Scientist: The target is an antitoxin Xre/MbcA/ParS-like toxin-binding domain-containing protein from Micrococcaceae, possibly just one domain of it, and the binder is a nanobody.

Target sequence: MGGSIPESVWAGIEAEFTLPSLDQVRSRITSSVADPEPVMRELVRVFIGEGTFCPGFQFLRNGGLNPAVTDLFKRALDLKIPHNYFAAWMVTASTDLDGGRPVDLINDAGGLLAALEVFARR

Starting design: QVQLQESGGGSVQAGGSLKLSCAASGRTISDYDMGWFRQAPGQDREFVATISWRGSTYYADSVKGRFTISRDNAKNTGYLQMNSLKPEDTAVYYCAAGYLLGYRPWDNFDYWGQGTQVTVSS

The predicted pose of the binder on its target:
Amino acid sequence: MGGSIPESVWAGIEAEFTLPSLDQVRSRITSSVADPEPVMRELVRVFIGEGTFCPGFQFLRNGGLNPAVTDLFKRALDLKIPHNYFAAWMVTASTDLDGGRPVDLINDAGGLLAALEVFARR
Amino acid sequence: QVQLQESGGGSVQAGGSLKLSCAASGRTISDYDMGWFRQAPGQDREFVATISWRGSTYYADSVKGRFTISRDNAKNTGYLQMNSLKPEDTAVYYCAAGYLLGYRPWDNFDYWGQGTQVTVSS
Repeated sequence: MGGSIPESVWAGIEAEFTLPSLDQVRSRITSSVADPEPVMRELVRVFIGEGTFCPGFQFLRNGGLNPAVTDLFKRALDLKIPHNYFAAWMVTASTDLDGGRPVDLINDAGGLLAALEVFARR
Repeated sequence: QVQLQESGGGSVQAGGSLKLSCAASGRTISDYDMGWFRQAPGQDREFVATISWRGSTYYADSVKGRFTISRDNAKNTGYLQMNSLKPEDTAVYYCAAGYLLGYRPWDNFDYWGQGTQVTVSS
């Protein structure tokens, strides 16, 4: 459970993007590559109750990791943004993005980095 | 290894209802996401609905409000209730299951059924 984040955020991510458990992700990656650990280390994780989950918005259509998301997440960690708040931010409309959500603007790396830094100061 | 078998297809008049079933065998599917797709002659396979392993659902816009996906893990079976059927719903309907690892809930299903024909007459 990520602190003050409502359960409806996780339900929304699951419905729109999937929300596989860490074990499910490992199983799928292991079927594709001999050593899953390099991919596993890059994953965006969220913590809900006793479980660890991986929001689906980080995966490309072919199942690989989207570096635009994982690079943004690395910056979020440098800014000390907790995992669950980063994921919630990704799917939340913001006036800093003219009412858009980060997940829908992922190809604007500069704009998202700037918005992320604003988010971190709050 | 998972085997999927659809049933419940058939012919019905416009405005009618059908309920499709997808019986899984070989393995308990409680940890898998499930989905329904359809393919009309001469067209690409089209996403219809998904239900995650946790029960979250997602629908194509063309069926939203008319179709309901569900699952019964104790019976190892998924369902698609189709109401207010229209001639454009005519297609072969396919059940799918897997650990979804992709951007959208309909990406990268591992297992597929053989399909069941649904025909809706005007």

Numbering runs sequentially along each chain, with no antibody scheme. How does the nanobody sit?

Colleague: All the structures and binding effects here are computed, not measured. CDR3 lies across target F17, T18, V25, F57 and F59, and forms salt bridges with target E16, R28 and R61. CDR2 meets target E14, A15, Q24 and F53, while CDR1 hydrogen-bonds to target Q24. This design is our first reference.

Scientist: Take R104Y in CDR3, where the arginine forms a salt bridge with target E16. Is it an improvement?

Colleague: No, a predicted regression. The design has no reliable pose. Tyrosine cannot keep the charge pair, and in this background perhaps nothing compensates.

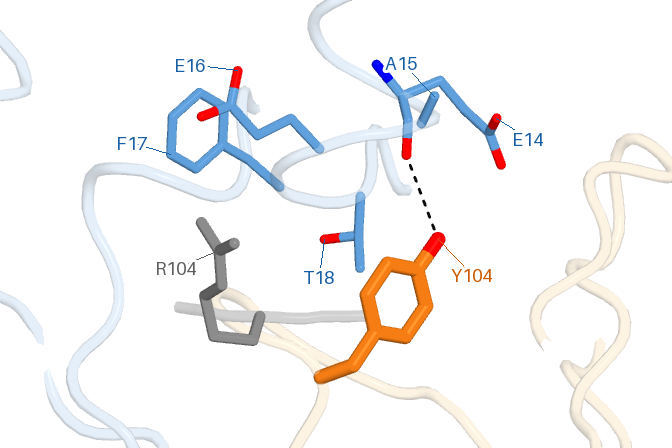
R104Y near target E16, F17 and T18, with the old side chain gray, the new one orange and target residues blue. Throughout, dashed lines are the polar contacts of just the one model drawn; the description keeps to bonds found in a majority of the models.

Scientist: W53 in CDR2 hydrogen-bonds to target Q24 and rests against Q24 and F53. Does W53V impair binding?

Colleague: Yes, predicted binding is impaired, and the placement becomes uncertain. Valine probably lacks both the reach of the indole ring and its hydrogen-bond donor.

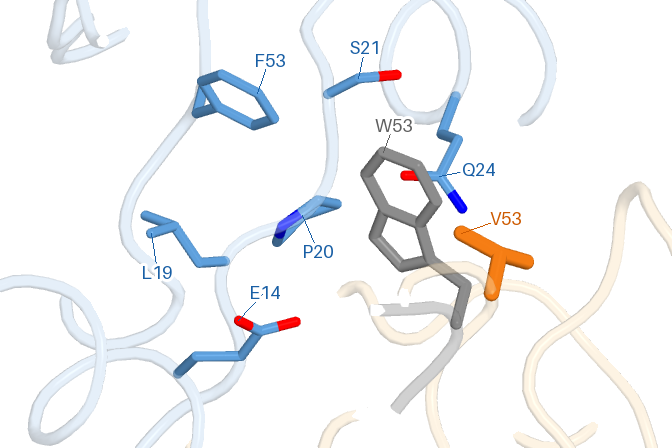
W53V near target P20, Q24 and F53.

Scientist: Suppose we combine T57V and Y58F in CDR2. T57 has no consistent contact, and Y58 leans on target A15. What happens?

Colleague: Predicted binding decreases, and no dependable pose emerges. Each edit removes a hydroxyl, which may matter for the loop's shape or polar contacts, but their effects can't be separated.

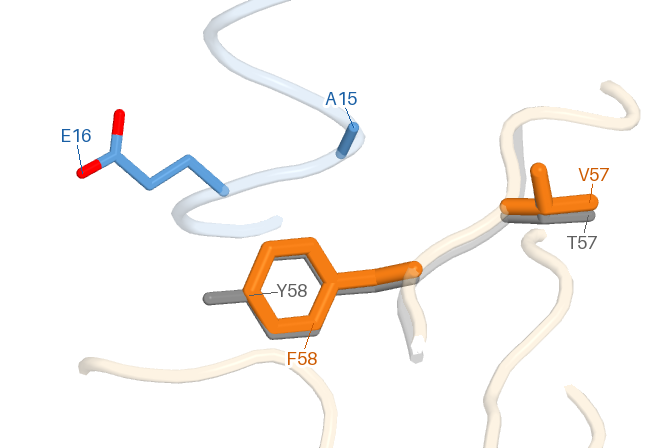
T57V and Y58F near target A15 and E16.

Scientist: S52 in CDR2 hydrogen-bonds to target E14. True or false: S52R would cost some binding.

Colleague: False; predicted binding is about the same, and the reference stays. The arginine lies against E14 and hydrogen-bonds to its backbone. Meanwhile, binder Y99 leaves target S27, and binder N108 loses its backbone bond to target R28, so gains and losses may cancel.

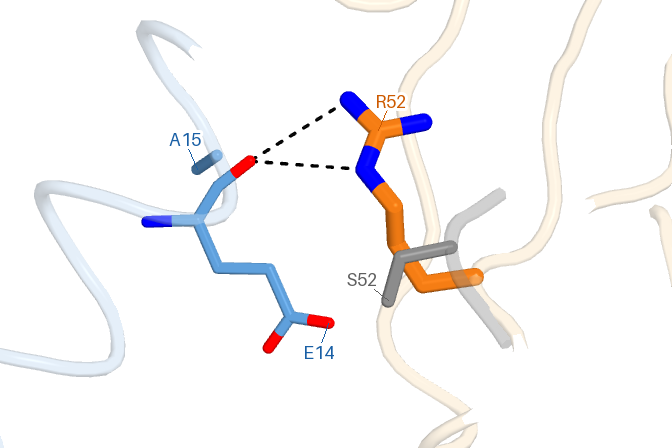
S52R near target E14 and A15.

Scientist: In CDR3, Y103 packs against target F17 and F57 and pairs backbones with F59, while P105 touches target E16 and F17. Do Y103L and P105A together improve things?

Colleague: No, the prediction is worse, with no trustworthy pose. Losing the aromatic ring or the proline's rigidity could each be responsible.

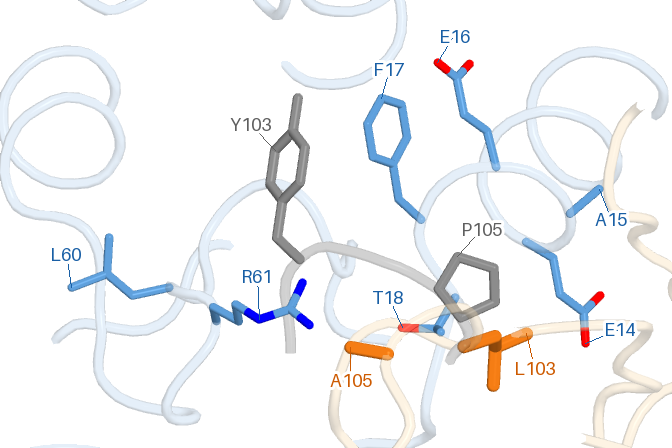
Y103L and P105A laid onto the earlier design's pose, near target E16, F17 and R61.

Scientist: S56 in CDR2 touches target E14 and hydrogen-bonds to it. Does S56T impair binding?

Colleague: No, predicted binding improves greatly, and this becomes the reference. Threonine keeps the hydrogen bond and now packs against target A15. Its extra methyl may fit that small nonpolar patch and steady the loop, though the contact change is modest for such a gain.

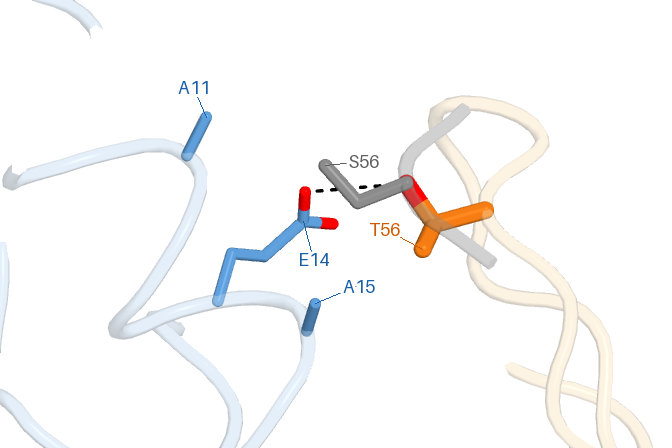
S56T near target A11, E14 and A15.

Scientist: In this reference, Y99 in CDR3 lies along target Q24, S27 and R28, with a backbone hydrogen bond to R28. What happens with Y99K?

Colleague: Binding is expected to decrease. Lysine keeps the R28 contacts but gives up Q24 and S27. Binder T56 gains contact with target E14, but binder L100, L101 and N108 lose contacts. A flat ring likely covers this helix better than a flexible chain that brings positive charge beside an arginine.

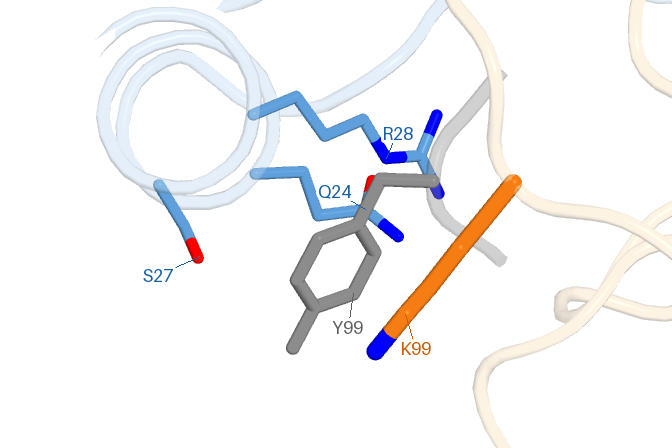
Y99K near target Q24, S27 and R28.

Scientist: N108 in CDR3 hydrogen-bonds to target R28 and the backbone of target N62, and also rests against N62. True or false: N108D would cost binding.

Colleague: True, much of the predicted binding is lost, and the pose is unresolved. Aspartate lacks the amide's hydrogen-bond donor, which the loop may need in its present arrangement.

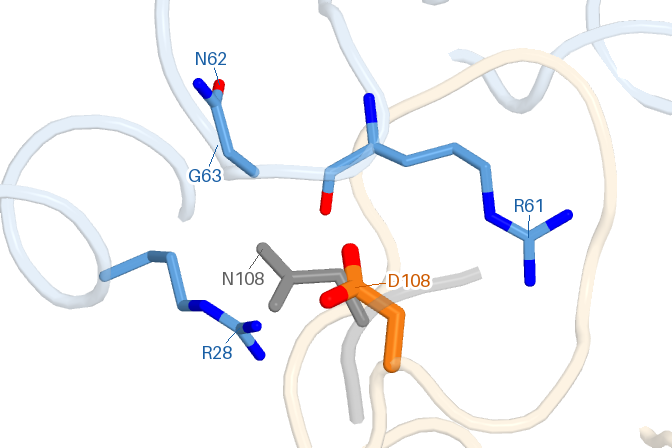
N108D near target R28, R61 and N62.

Scientist: Y103 now contacts target F17, F57 and R61, and P105 contacts target E16, F17 and T18. Is Y103F with P105D an improvement?

Colleague: No, a large predicted regression, without a credible pose. The pair removes a hydroxyl, frees the backbone and puts an acid near target E16. Any of these could contribute.

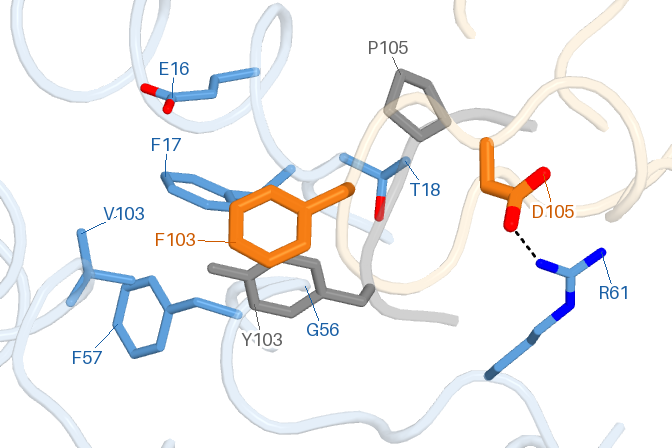
Y103F and P105D near target E16, F17, F57 and R61.

Scientist: L100 in CDR3 touches target T18, and R104 holds target E16 through a salt bridge and a hydrogen bond to its backbone. Does L100N with R104Y impair binding?

Colleague: No, predicted binding improves greatly, giving a new reference. N100 still touches T18, and Y104 lies against target R61. Binder G102 and Y103 gain backbone hydrogen bonds to T18, while binder L101 leaves target I29. The loop seems to settle differently. R104Y alone fared worse in the starting design, so its context apparently matters, but neither edit can take sole credit.

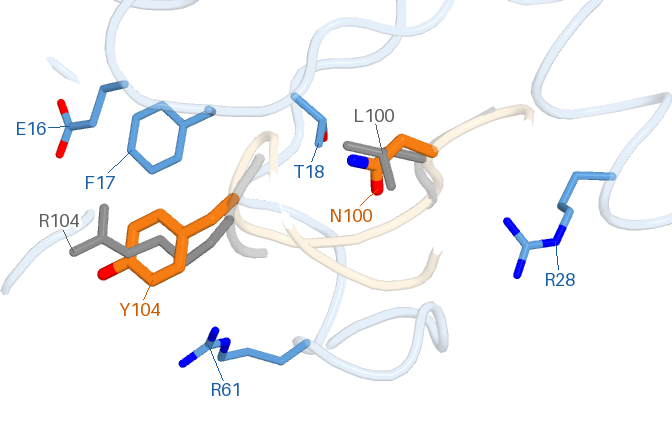
L100N and R104Y near target E16, T18 and R61.

Scientist: Suppose we put N108D into this reference, where N108 still hydrogen-bonds to target R28 and the N62 backbone. What happens?

Colleague: Predicted binding increases, and this design becomes the reference. D108 forms a salt bridge with R28 in place of the old contacts, and binder P105 leaves target E16. The same edit was harmful before L100N and R104Y, so those may position the loop to use the charge.

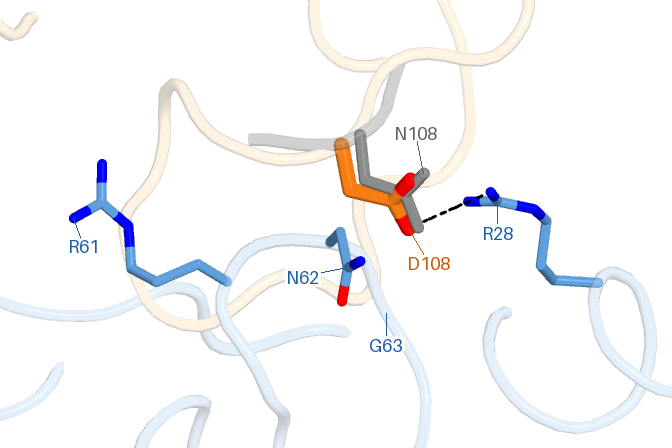
N108D near target R28, R61 and N62.

Scientist: S52 now only grazes target E14, while D110 in CDR3 lies against target R28 in a salt bridge. True or false: S52D with D110N would cost binding.

Colleague: True, the predicted loss is large. D52 puts negative charge close to E14, and N110 still touches R28 but loses the salt bridge. Binder D108 gains a backbone bond to R28, apparently too little to compensate. Both edits look electrostatically unfavorable, though their shares are unknown.

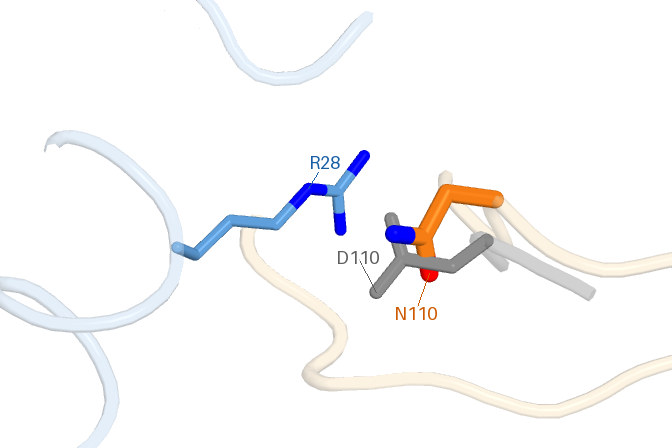
D110N near target R28.

Scientist: P105 now rests against target F17. Is P105D by itself an improvement?

Colleague: No, a predicted regression. The aspartate trades F17 for a salt bridge with target R61. CDR2 shifts too: S52 and T56 gain hydrogen bonds to target E14, but R54 loses its salt bridge there, and Y58 loses its hold on target E14 and A15. Proline's shape may be worth more than the added charge pair.

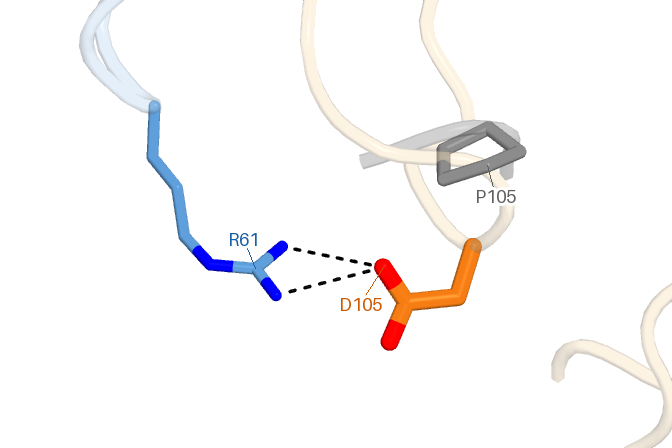
P105D near target R61, with the old binder laid onto the new pose.

Scientist: With S52 just brushing target E14, does S52R impair binding in this reference?

Colleague: Yes, predicted binding is severely impaired. The arginine packs against E14 and forms a salt bridge, so the contacts don't explain the loss. An edit that was neutral in the starting design is costly here.

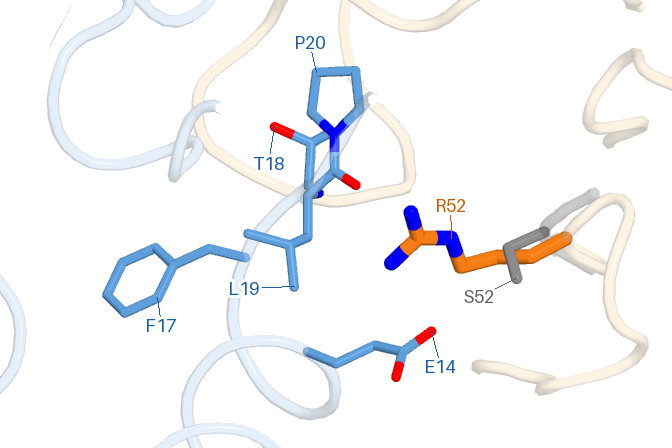
S52R near target E14, F17 and T18.

Scientist: Y104 lies against target R61. What happens with Y104A?

Colleague: Predicted binding decreases. Alanine only skims target E16, F17 and T18 and no longer reaches R61, which suggests the ring makes a useful contact with that arginine.

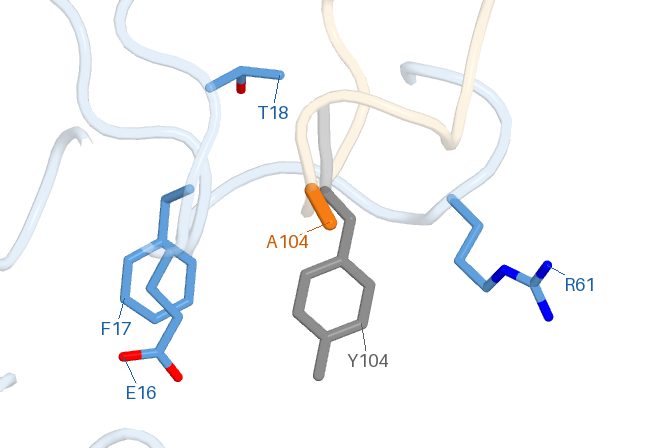
Y104A near target E16, F17, T18 and R61.

Scientist: Which design is best overall?

Colleague: The one carrying S56T, L100N, R104Y and N108D. Its predicted binding is far better than the starting design's, and its interface is modelled with confidence.

Final design: QVQLQESGGGSVQAGGSLKLSCAASGRTISDYDMGWFRQAPGQDREFVATISWRGTTYYADSVKGRFTISRDNAKNTGYLQMNSLKPEDTAVYYCAAGYNLGYYPWDDFDYWGQGTQVTVSS

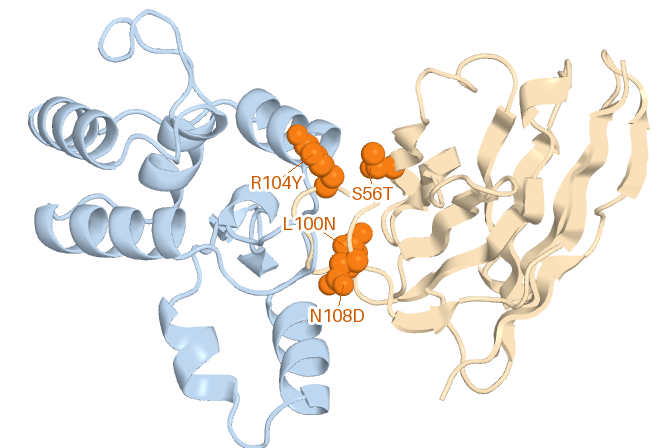
The final complex, with the target pale blue, the binder pale orange and side chains that differ from the start as orange spheres.

Scientist: So what does this target want from a binder?

Colleague: The predictions favor aromatic side chains on its helices: binder W53 against target Q24 and F53, and Y99 along target Q24, S27 and R28. They also favor keeping Y103 and P105 against target F17. The best design adds L101 against target P20 and V25, and backbone bonds from G102 and Y103 to target T18.

Around the target's arginines, they favor acids and a ring: binder D108 and D110 at R28, and D107 and Y104 at R61. Context matters, since Y104 succeeds in a design with N100 and T56, and D108 only once those are all present.

Near target E14 and A15, the favored design keeps binder R54 and Y58, a small serine at 52 and threonine at 56, although T56 ends without a steady contact. The predictions argue against charge at 52, lysine at 99, shrinking 53 or 104, and replacing P105. A new salt bridge alone is no assurance of better predicted binding.